User: The target is a DUF7344 domain-containing protein from Natronolimnohabitans, possibly a single domain of it, and the binder is a 72-residue minibinder.

Target sequence: MTPPINLPEPTIVSESGLEATAAVMGLLAAQRRRALLRYLERVDGAATLSEVAEAIATETRRSDPAVISDHADAASRAVRDTRISLHHVHVPKLAEADAIDYDPETETLTLLERGRTLLERQAAVCGPIRE

Starting binder: MSAEERLRELRRAIIRILIRVTREFIRELREETGDRREIRREFRRFTRFLRRNFFRIFGIDADEFYRELFRQ

Here is the predicted structure of the unmutated complex.
Amino acid sequence: MTPPINLPEPTIVSESGLEATAAVMGLLAAQRRRALLRYLERVDGAATLSEVAEAIATETRRSDPAVISDHADAASRAVRDTRISLHHVHVPKLAEADAIDYDPETETLTLLERGRTLLERQAAVCGPIRE
Amino acid sequence: MSAEERLRELRRAIIRILIRVTREFIRELREETGDRREIRREFRRFTRFLRRNFFRIFGIDADEFYRELFRQ
């Protein structure tokens, strides 16, 4: 039996490495950003902003029983509110980090290689060493 | 240095990083919405993410994290 706990060596753990980790955590901090990346992966890498907003709004209603989710008007407002939040906050952050591409003419989000890496690192960040 | 000492140092560094990221996330939430219920809900989701992905794995004491987070 081998208990292979790989602890970072002090000389390997650097200020720039910790800052890179912080940047990744900041990108992954918001549940809506994680949900956006996961959804794009599920649908072969591309979807419209409206499709993503619908998927996230549905997941949010399921996760918060205080929200009355069975009314058509409430569901529509939730999708609109989610789309506004994605458009103004989350899509710009992910695009700036090159995790996704956003085409404003077609309103299409495309998952980039760095975005796939972030999803993989979400699982690997549970471990002590990623590199 | 012993492996246990290295682990304690790693935990402290991770706690400091988590504090900084959490404070930035709270600021982001407040910029995104004025709805305090939404802020509380998203904060709960984020701290659940931290517990699942960092506290359990690195043996981080949640009480220490929250005490440091709210020190200021």
């Amino acid at each position: 039996m081998t208990p292979p706990i790989n602890l970072p060596e002090p000389t390997i753990v650097s200020e720039s490495g910790l800052e890179a980790t912080a940047a990744v955590m900041g990108l992954l901090a918001a549940q809506r950003r994680r949900a956006l990346l996961r959804y794009l992966e599920r649908v072969d890498g591309a979807a419209t902003l409206s499709e993503v907003a619908e998927a996230i709004a549905t997941e949010t209603r399921r996760s918060d029983p205080a929200v009355i989710s069975d009314h058509a008007d409430a569901a529509s407002r939730a999708v609109r509110d989610t789309r506004i939040s994605l458009h103004h906050v989350h899509v710009p952050k992910l695009a700036e980090a090159d995790a996704i591409d956003y085409d404003p003419e077609t309103e299409t989000l495309t998952l980039l290689e760095r975005g796939r890496t972030l999803l993989e690192r979400q699982a690997a960040v549970c471990g002590p060493i990623r590199e | 240095m012993s492996a246990e000492e290295r682990l304690r140092e790693l935990r402290r560094a991770i706690i400091r990083i988590l504090i900084r990221v959490t404070r930035e996330f709270i600021r982001e939430l407040r910029e995104e919405t004025g709805d305090r219920r939404e802020i509380r809900r998203e904060f709960r989701r984020f701290t659940r993410f931290l517990r699942r992905n960092f506290f359990r794995i690195f043996g981080i004491d949640a009480d220490e994290f929250y005490r440091e987070l709210f020190r200021q």

What does the site look like?

Reply: It is mostly helical, with a nonpolar stretch formed by target Leu18, Ala22, Met25, Ala29 and Ala30. The binder covers it with Ile17, Val21 and Phe25 from helix 1 and Phe46, Leu50 and Phe54 from helix 2. Around it, binder Arg20, Glu28 and Glu32 form salt bridges with target Glu19, Arg33 and Arg32, respectively.

All structures and binding outcomes here are computed, not measured. From here on, residues are the binder's unless marked as the target's.

User: Does Leu7Phe/Phe25Trp/Glu28Trp strengthen binding?

Reply: No, predicted binding is far weaker, so the start remains the running best. In helix 1, Leu7 only grazes the target, Phe25 covers target Ala29 and Ala30, and Glu28 pairs with target Arg33. The variant has no reliable pose, though crowding and a lost salt bridge are plausible causes.

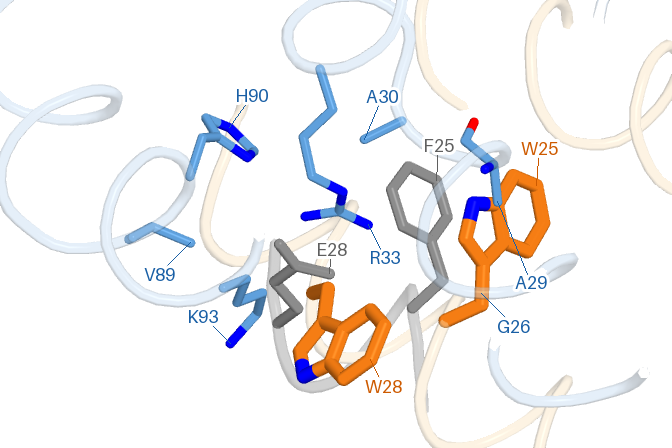
Glu28Trp and Phe25Trp near target Ala29, Ala30 and Arg33, with old side chains gray, new ones orange and target residues blue. Dashes in these pictures mark polar contacts in a single prediction; the text follows the consensus of the predictions, so the two can differ.

User: Is Glu42Gln/Arg48Asp/Phe54Leu likely to gain or lose affinity?

Reply: It is predicted to gain, and becomes the running best. The pose shifts, and Gln42 in helix 2 hydrogen bonds to target Gln31, which glutamate hardly reached. Leu54 keeps the contact with target Met25, while position 48 stays off the interface. The new bond may help, but its effect is not isolated.

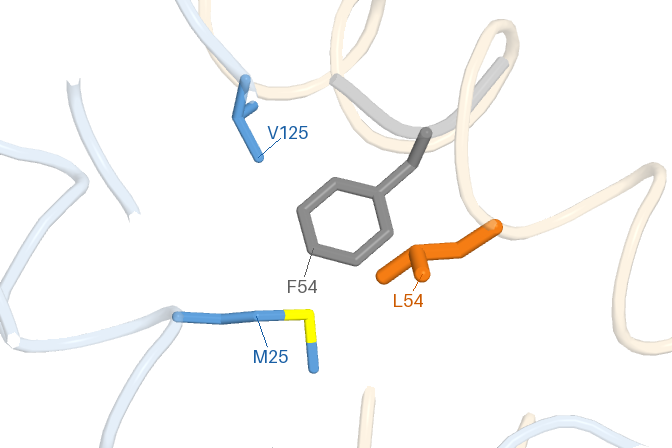
Phe54Leu beside target Met25 and Val125.

User: Give me a call on Arg11Gln/Phe25Ala/Ile57Pro: keep, cut, or indifferent?

Reply: Cut; predicted binding worsens greatly, with no dependable pose. Arg11 has no regular partner, while Ile57, in a loop, touches target Ile5. Ala25 removes the ring lying over target Ala29 and Ala30, a plausible contributor.

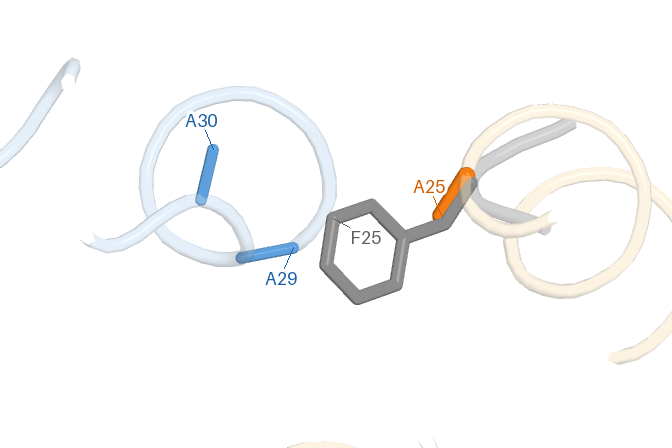
Phe25Ala laid onto the earlier pose, by target Ala29 and Ala30.

User: Does Ile17Tyr/Phe25Val/Glu32Leu strengthen or weaken the complex?

Reply: It greatly weakens the modelled complex, leaving its placement uncertain. Helix 1 changes where Ile17 meets target Leu18, Phe25 meets the target alanines, and Glu32 bonds with target Arg32, Ser85 and His90. Valine has less reach than phenylalanine and leucine cannot make those polar bonds, so the blame may be shared.

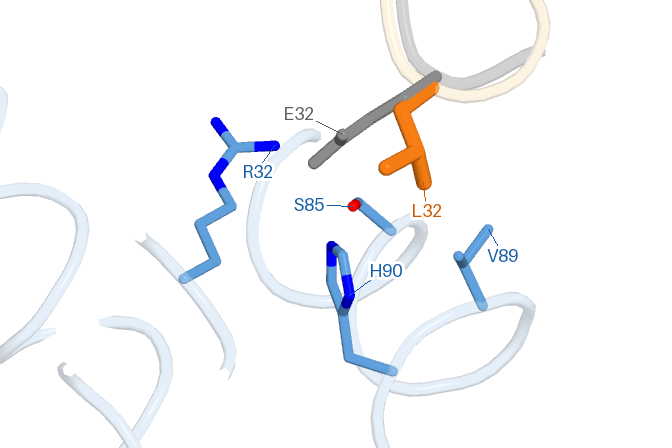
Glu32Leu laid onto the earlier pose, near target Arg32, Ser85 and His90.

User: Does Leu18Tyr/Glu28Asp/Ile57Phe bind less or more avidly than the running best?

Reply: Far less avidly, by prediction, and no trustworthy pose emerges. Rings replace the side chains touching target Met25 and Ile5. Asp28 keeps the charge but is shorter, so it may struggle to reach target Arg33.

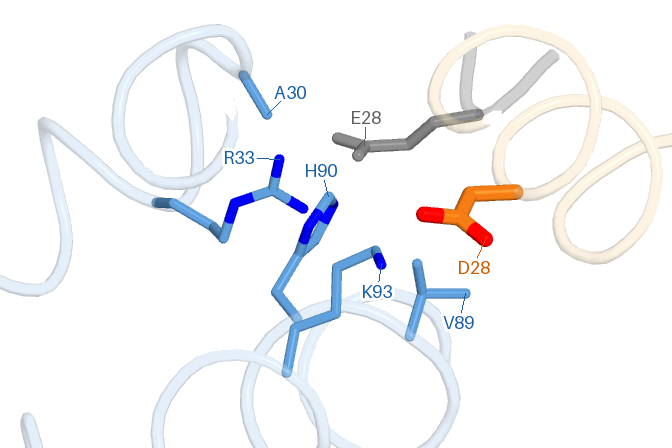
Glu28Asp near target Arg33, Val89 and Lys93.

User: Does Arg6Tyr/Gln42Met/Leu54Val strengthen binding?

Reply: No, computed binding falls sharply, without a settled pose. Arg6 has no lasting target contact. Methionine probably forfeits the hydrogen bond to target Gln31, and the shorter Val54 may cover target Met25 poorly.

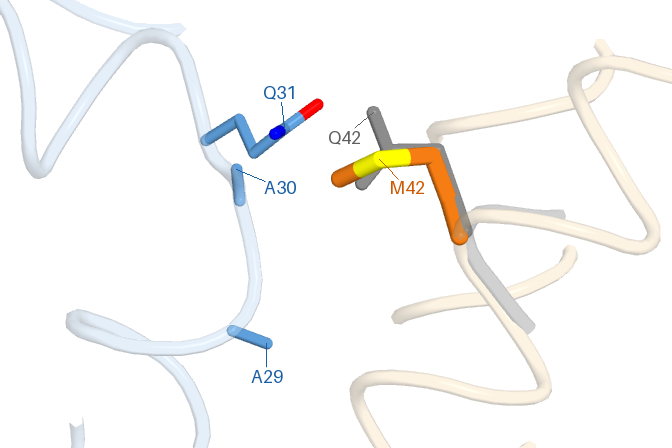
Gln42Met laid onto the earlier pose, near target Ala29, Ala30 and Gln31.

User: Assess whether Arg45Asn is likely to gain or lose affinity.

Reply: A large gain is predicted, making it the running best. Arg45 in helix 2 hydrogen bonds to target Gln31; Asn45 instead rests against that residue and hydrogen bonds to target Arg34. The pose shifts, bringing Phe49 onto target Leu28 and Arg34 and Glu32 onto target Val89, while Gln42 loses its bond. A short neutral amide probably suits this arginine-rich patch better than another long cation.

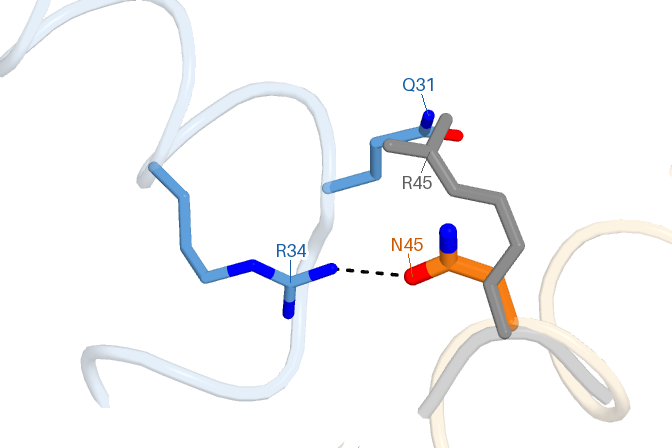
Arg45Asn by target Gln31 and Arg34, with the old binder laid onto the new pose.

User: Keep, cut, or indifferent on Leu29Ala?

Reply: Cut; expected binding is far worse, and the pose becomes unreliable. Leu29 in helix 1 has no consistent target contact, so the interface does not explain this. It may support packing between the binder's helices.

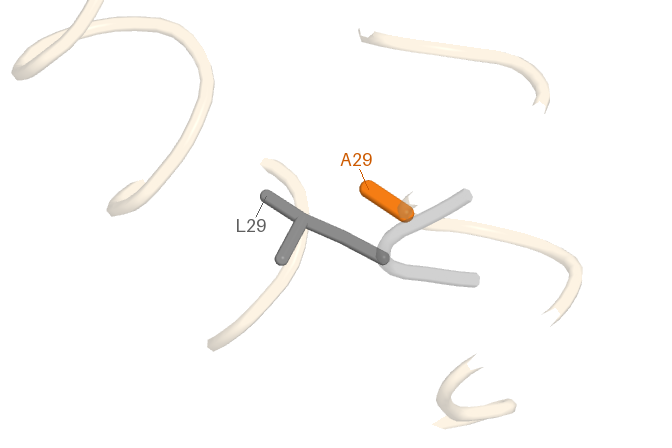
Leu29Ala, with no target residue close enough to draw.

User: Does Ile15Arg strengthen or weaken the complex?

Reply: It weakens the predicted complex. Neither side chain at this helix 1 position holds the target, but the pose shifts: Phe49 leaves target Leu28, and Arg41 approaches the like-charged target Arg32. These indirect costs may outweigh a new contact between Asn53 and target Cys126.

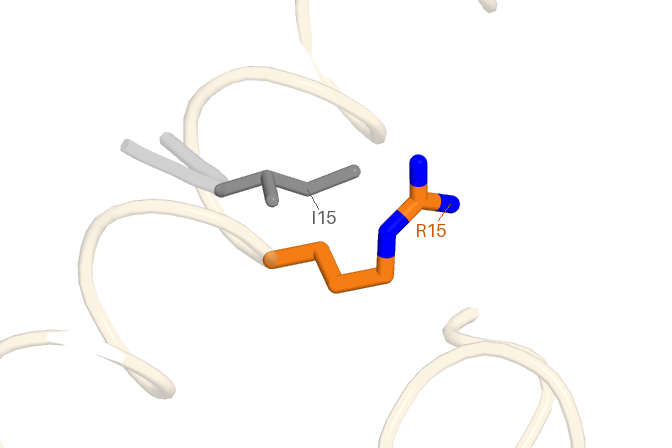
Ile15Arg, with no target residue within drawing range.

User: Does Ala13Gln/Val21Ile/Glu32Ile bind less or more avidly?

Reply: Much less avidly in the prediction. Position 13 still skims target Leu18, and Ile21 keeps target Ala22 but loses target Met25. Ile32 gives up the salt bridge to target Arg32 and only brushes target Ser85 and His90, apparently trading polar bonds for little packing. Phe49 also slips off target Leu28 as the pose moves.

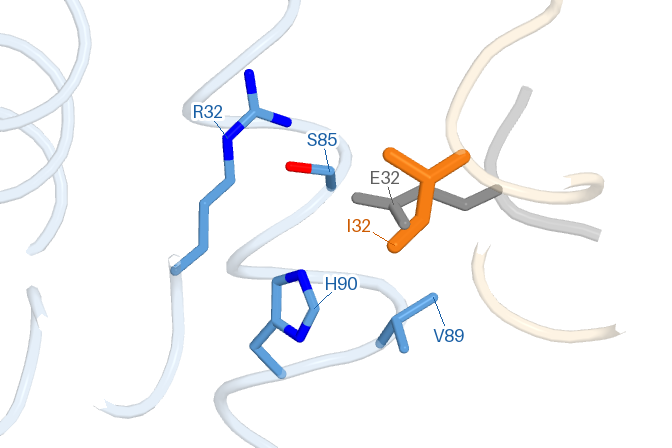
Glu32Ile near target Arg32, Ser85, Val89 and His90.

User: Does Gln42Glu/Asn45Asp/Phe46Ala strengthen binding?

Reply: No, predicted binding is much weaker. Yet Glu42 hydrogen bonds to target Gln31, Asp45 forms a salt bridge with target Arg34, and Ala46 still touches target Ala29. These contacts do not explain the loss; removing the Phe46 ring may leave a cavity.

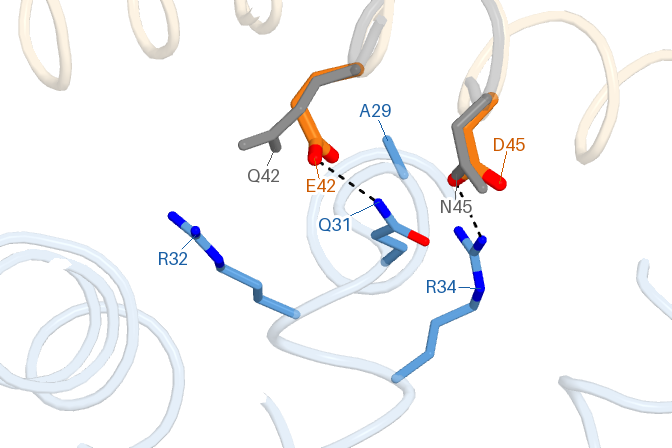
Asn45Asp and Gln42Glu near target Gln31, Arg32 and Arg34.

User: Is Phe25Met likely to gain or lose affinity?

Reply: It is predicted to lose heavily, with no convincing pose. This isolates position 25, where being nonpolar seems insufficient. Target Ala29 and Ala30 have tiny side chains, and a broad, rigid ring probably covers them better than flexible methionine.

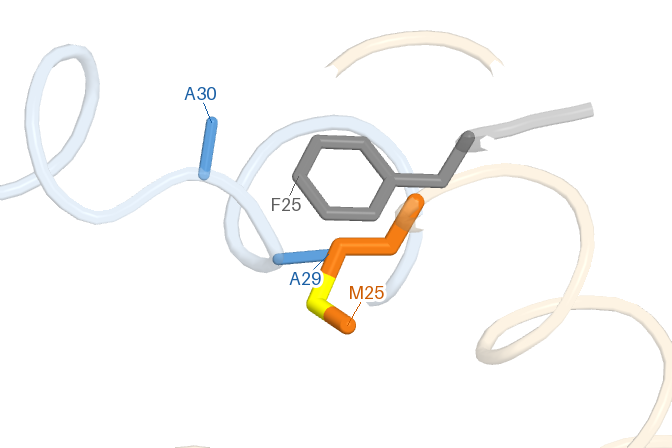
Phe25Met beside target Ala29 and Ala30.

User: What is the call on Arg52Glu: keep, cut, or indifferent?

Reply: Indifferent; computed binding is about flat, so it is not carried forward. Arg52 in helix 2 sits near target Arg34, and glutamate removes that like-charge pairing without finding a partner. Gln42 and Asn53 pick up target Gln31 and Cys126, to no clear benefit.

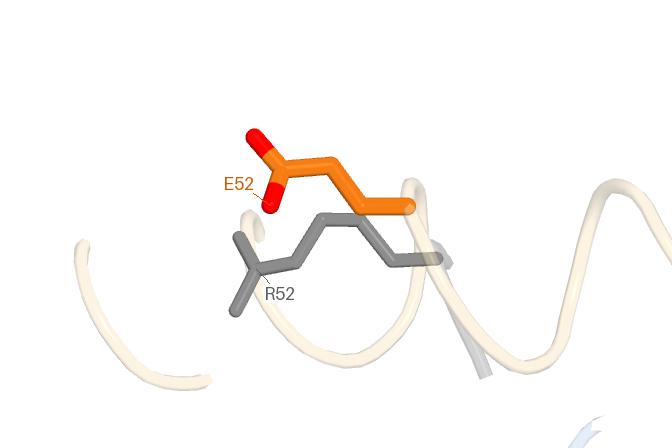
Arg52Glu, with no target residue near enough to show.

User: Does Leu10Phe/Arg20Ser/Phe49Leu strengthen or weaken the complex?

Reply: It substantially weakens the modelled complex. Position 10 keeps touching target Val13, but Ser20 loses the salt bridge to target Glu19, and position 49 exchanges target Leu28 and Arg34 for target Cys126. In the shifted pose Asn45 also lets go of target Gln31 and Arg34. New contacts elsewhere apparently cannot compensate.

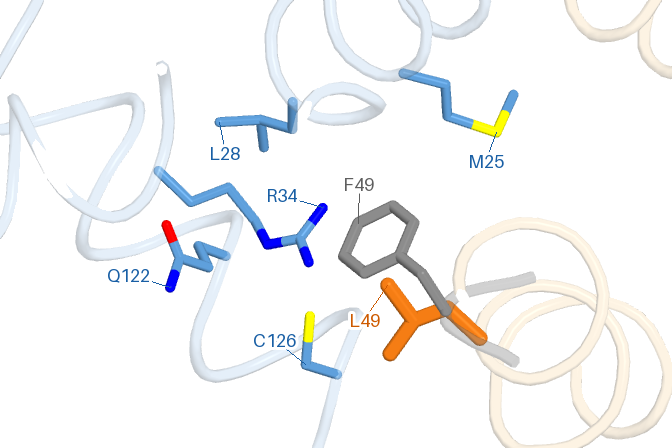
Phe49Leu among target Met25, Leu28, Arg34 and Cys126.

User: Does Arg20Asn/Val21Ser/Asn45Lys bind less or more avidly?

Reply: It is expected to bind far less avidly, and its pose is unresolved. Asn20 cannot form the salt bridge to target Glu19, Ser21 puts a hydroxyl where valine meets target Ala22 and Met25, and Lys45 returns positive charge near target Arg34. Each could hurt.

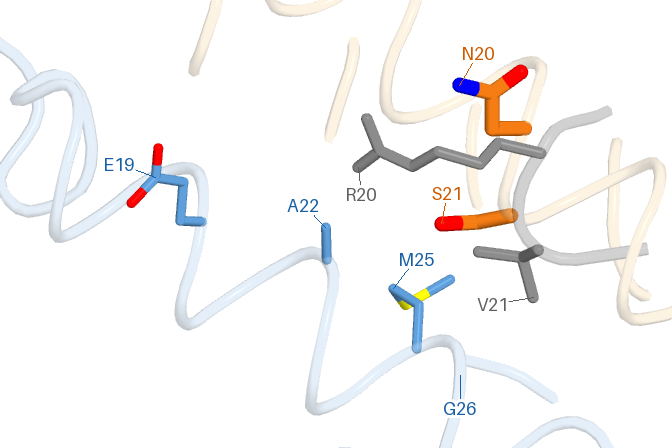
Val21Ser and Arg20Asn near target Glu19, Ala22 and Met25.

User: Does Glu28Ser/Phe46Asp/Arg56Tyr strengthen binding?

Reply: No, predicted binding drops steeply, with no secure pose. Arg56, in the loop, scarcely reaches target Pro128. Likelier causes are losing Glu28's pairing with target Arg33 and replacing the ring on target Ala29 with a charge that is costly to bury.

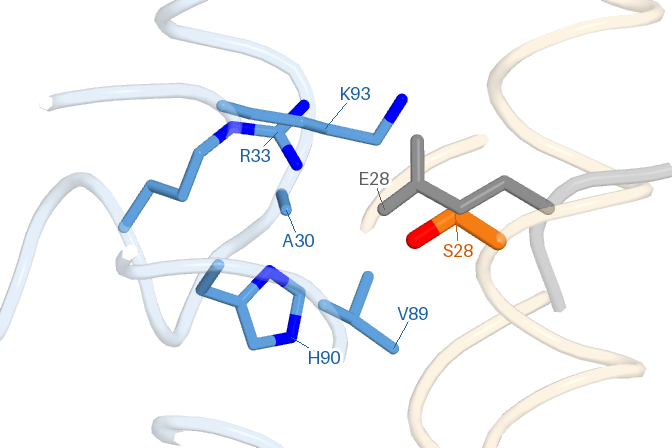
Glu28Ser near target Arg33, Val89 and Lys93.

User: Assess whether Ala13Pro/Leu18Val/Arg56His gains or loses affinity.

Reply: Likely neither; predicted affinity holds, and the running best is unchanged. Val18 preserves the packing against target Met25, and His56 drops only a marginal contact. Pro13 still skims target Leu18 and seems tolerated, although proline often disrupts helices.

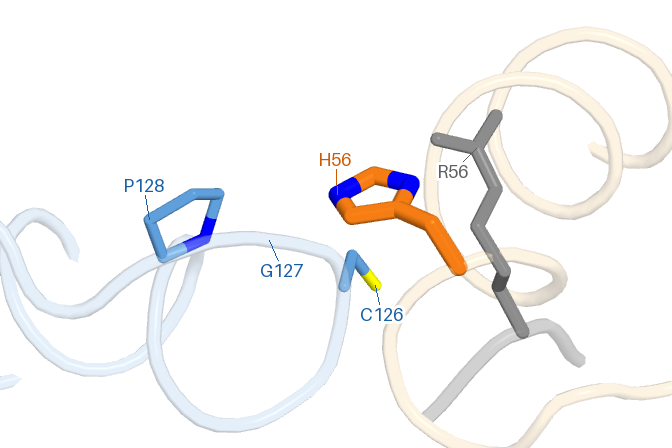
Arg56His near target Cys126, Gly127 and Pro128.

User: Keep, cut, or indifferent on Val21Ile/Glu32Val/Ile57Pro?

Reply: Keep; predicted binding improves, giving a new running best. Val32 exchanges glutamate's polar bonds for packing against target Ile84, Ser85, His88 and Val89. Position 21 moves from target Ala22 and Met25 to target Gly26, and Pro57 releases target Val125. As the pose shifts, Ile14 takes over target Leu18 from Ile17, Arg20 loses its salt bridge, and Phe25 leaves target Ala29.

Ile21 also appears in the much poorer Ile32 variant, which suggests valine fits position 32 better. The other substitutions differ, however, so it cannot take sole credit.

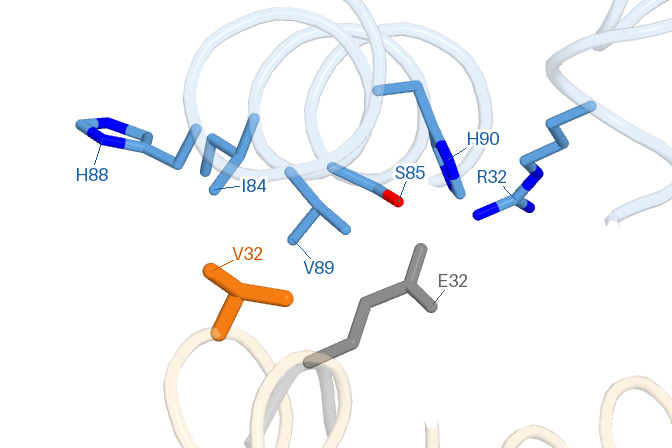
Glu32Val among target Ile84, Ser85, His88 and Val89.

User: Does Leu18Ile/Glu28Lys/Asn53Ile strengthen or weaken the complex?

Reply: It severely weakens the predicted complex, leaving no credible pose. Leu18 rests on target Ala22, and Glu28 now pairs with target Lys93, which lysine would probably repel. Asn53 in helix 2 touches target Val125 and hydrogen bonds to the backbone of target Cys126, a bond isoleucine's side chain cannot make.

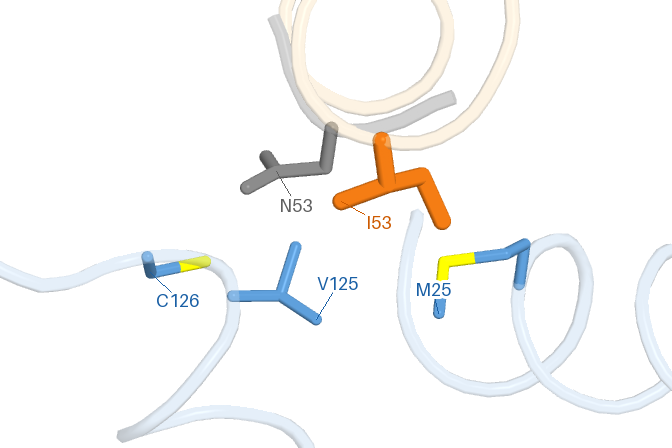
Asn53Ile laid onto the earlier pose, near target Met25, Val125 and Cys126.

User: Which design is best overall?

Reply: The one carrying Val21Ile/Glu32Val/Glu42Gln/Arg45Asn/Arg48Asp/Phe54Leu/Ile57Pro. It is predicted to bind far better than the start, with a confidently modelled interface.

Its sequence: MSAEERLRELRRAIIRILIRITREFIRELREVTGDRREIRRQFRNFTDFLRRNLFRPFGIDADEFYRELFRQ

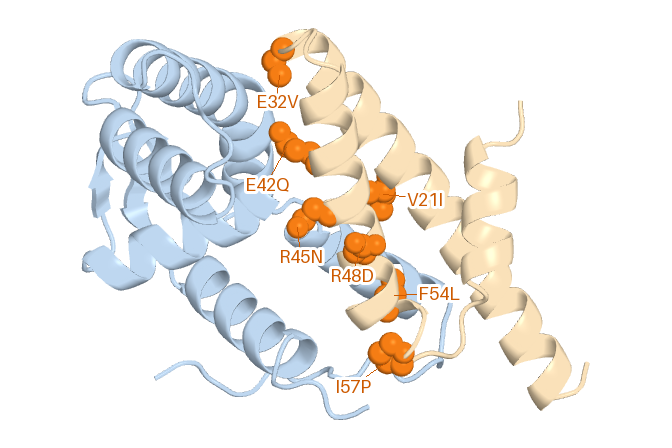
The whole final complex, with the target pale blue, the binder pale orange and side chains that differ from the start as orange spheres.

User: What does this target want from a binder?

Reply: The predictions favor a nonpolar face along the target helix from Leu18 to Ala30. Helix 1 supplies aliphatic side chains at 10, 14, 17, 18 and 21, while Leu50 and Leu54 cover target Met25. They also favor phenylalanine at 25, against target Ala30 and His90, and at 46 and 49, around target Ala29. Of those rings, only Phe25 is tested alone.

At the edges, they favor Asn45 beside target Gln31 and Arg34, the clearest single gain. The best model also has Glu24 and Glu28 facing target Lys93, Glu38 facing target Arg32, and Asn53 reaching the backbone of target Cys126. Position 32 accommodates either a glutamate making polar bonds or a compact valine that packs.

The predictions argue against replacing Phe25, placing positive charge at 45 and, less certainly, altering Glu28 or shrinking the other interface rings. They also favor keeping Leu29 and Ile15, whose replacement costs predicted affinity even though neither steadily touches the target.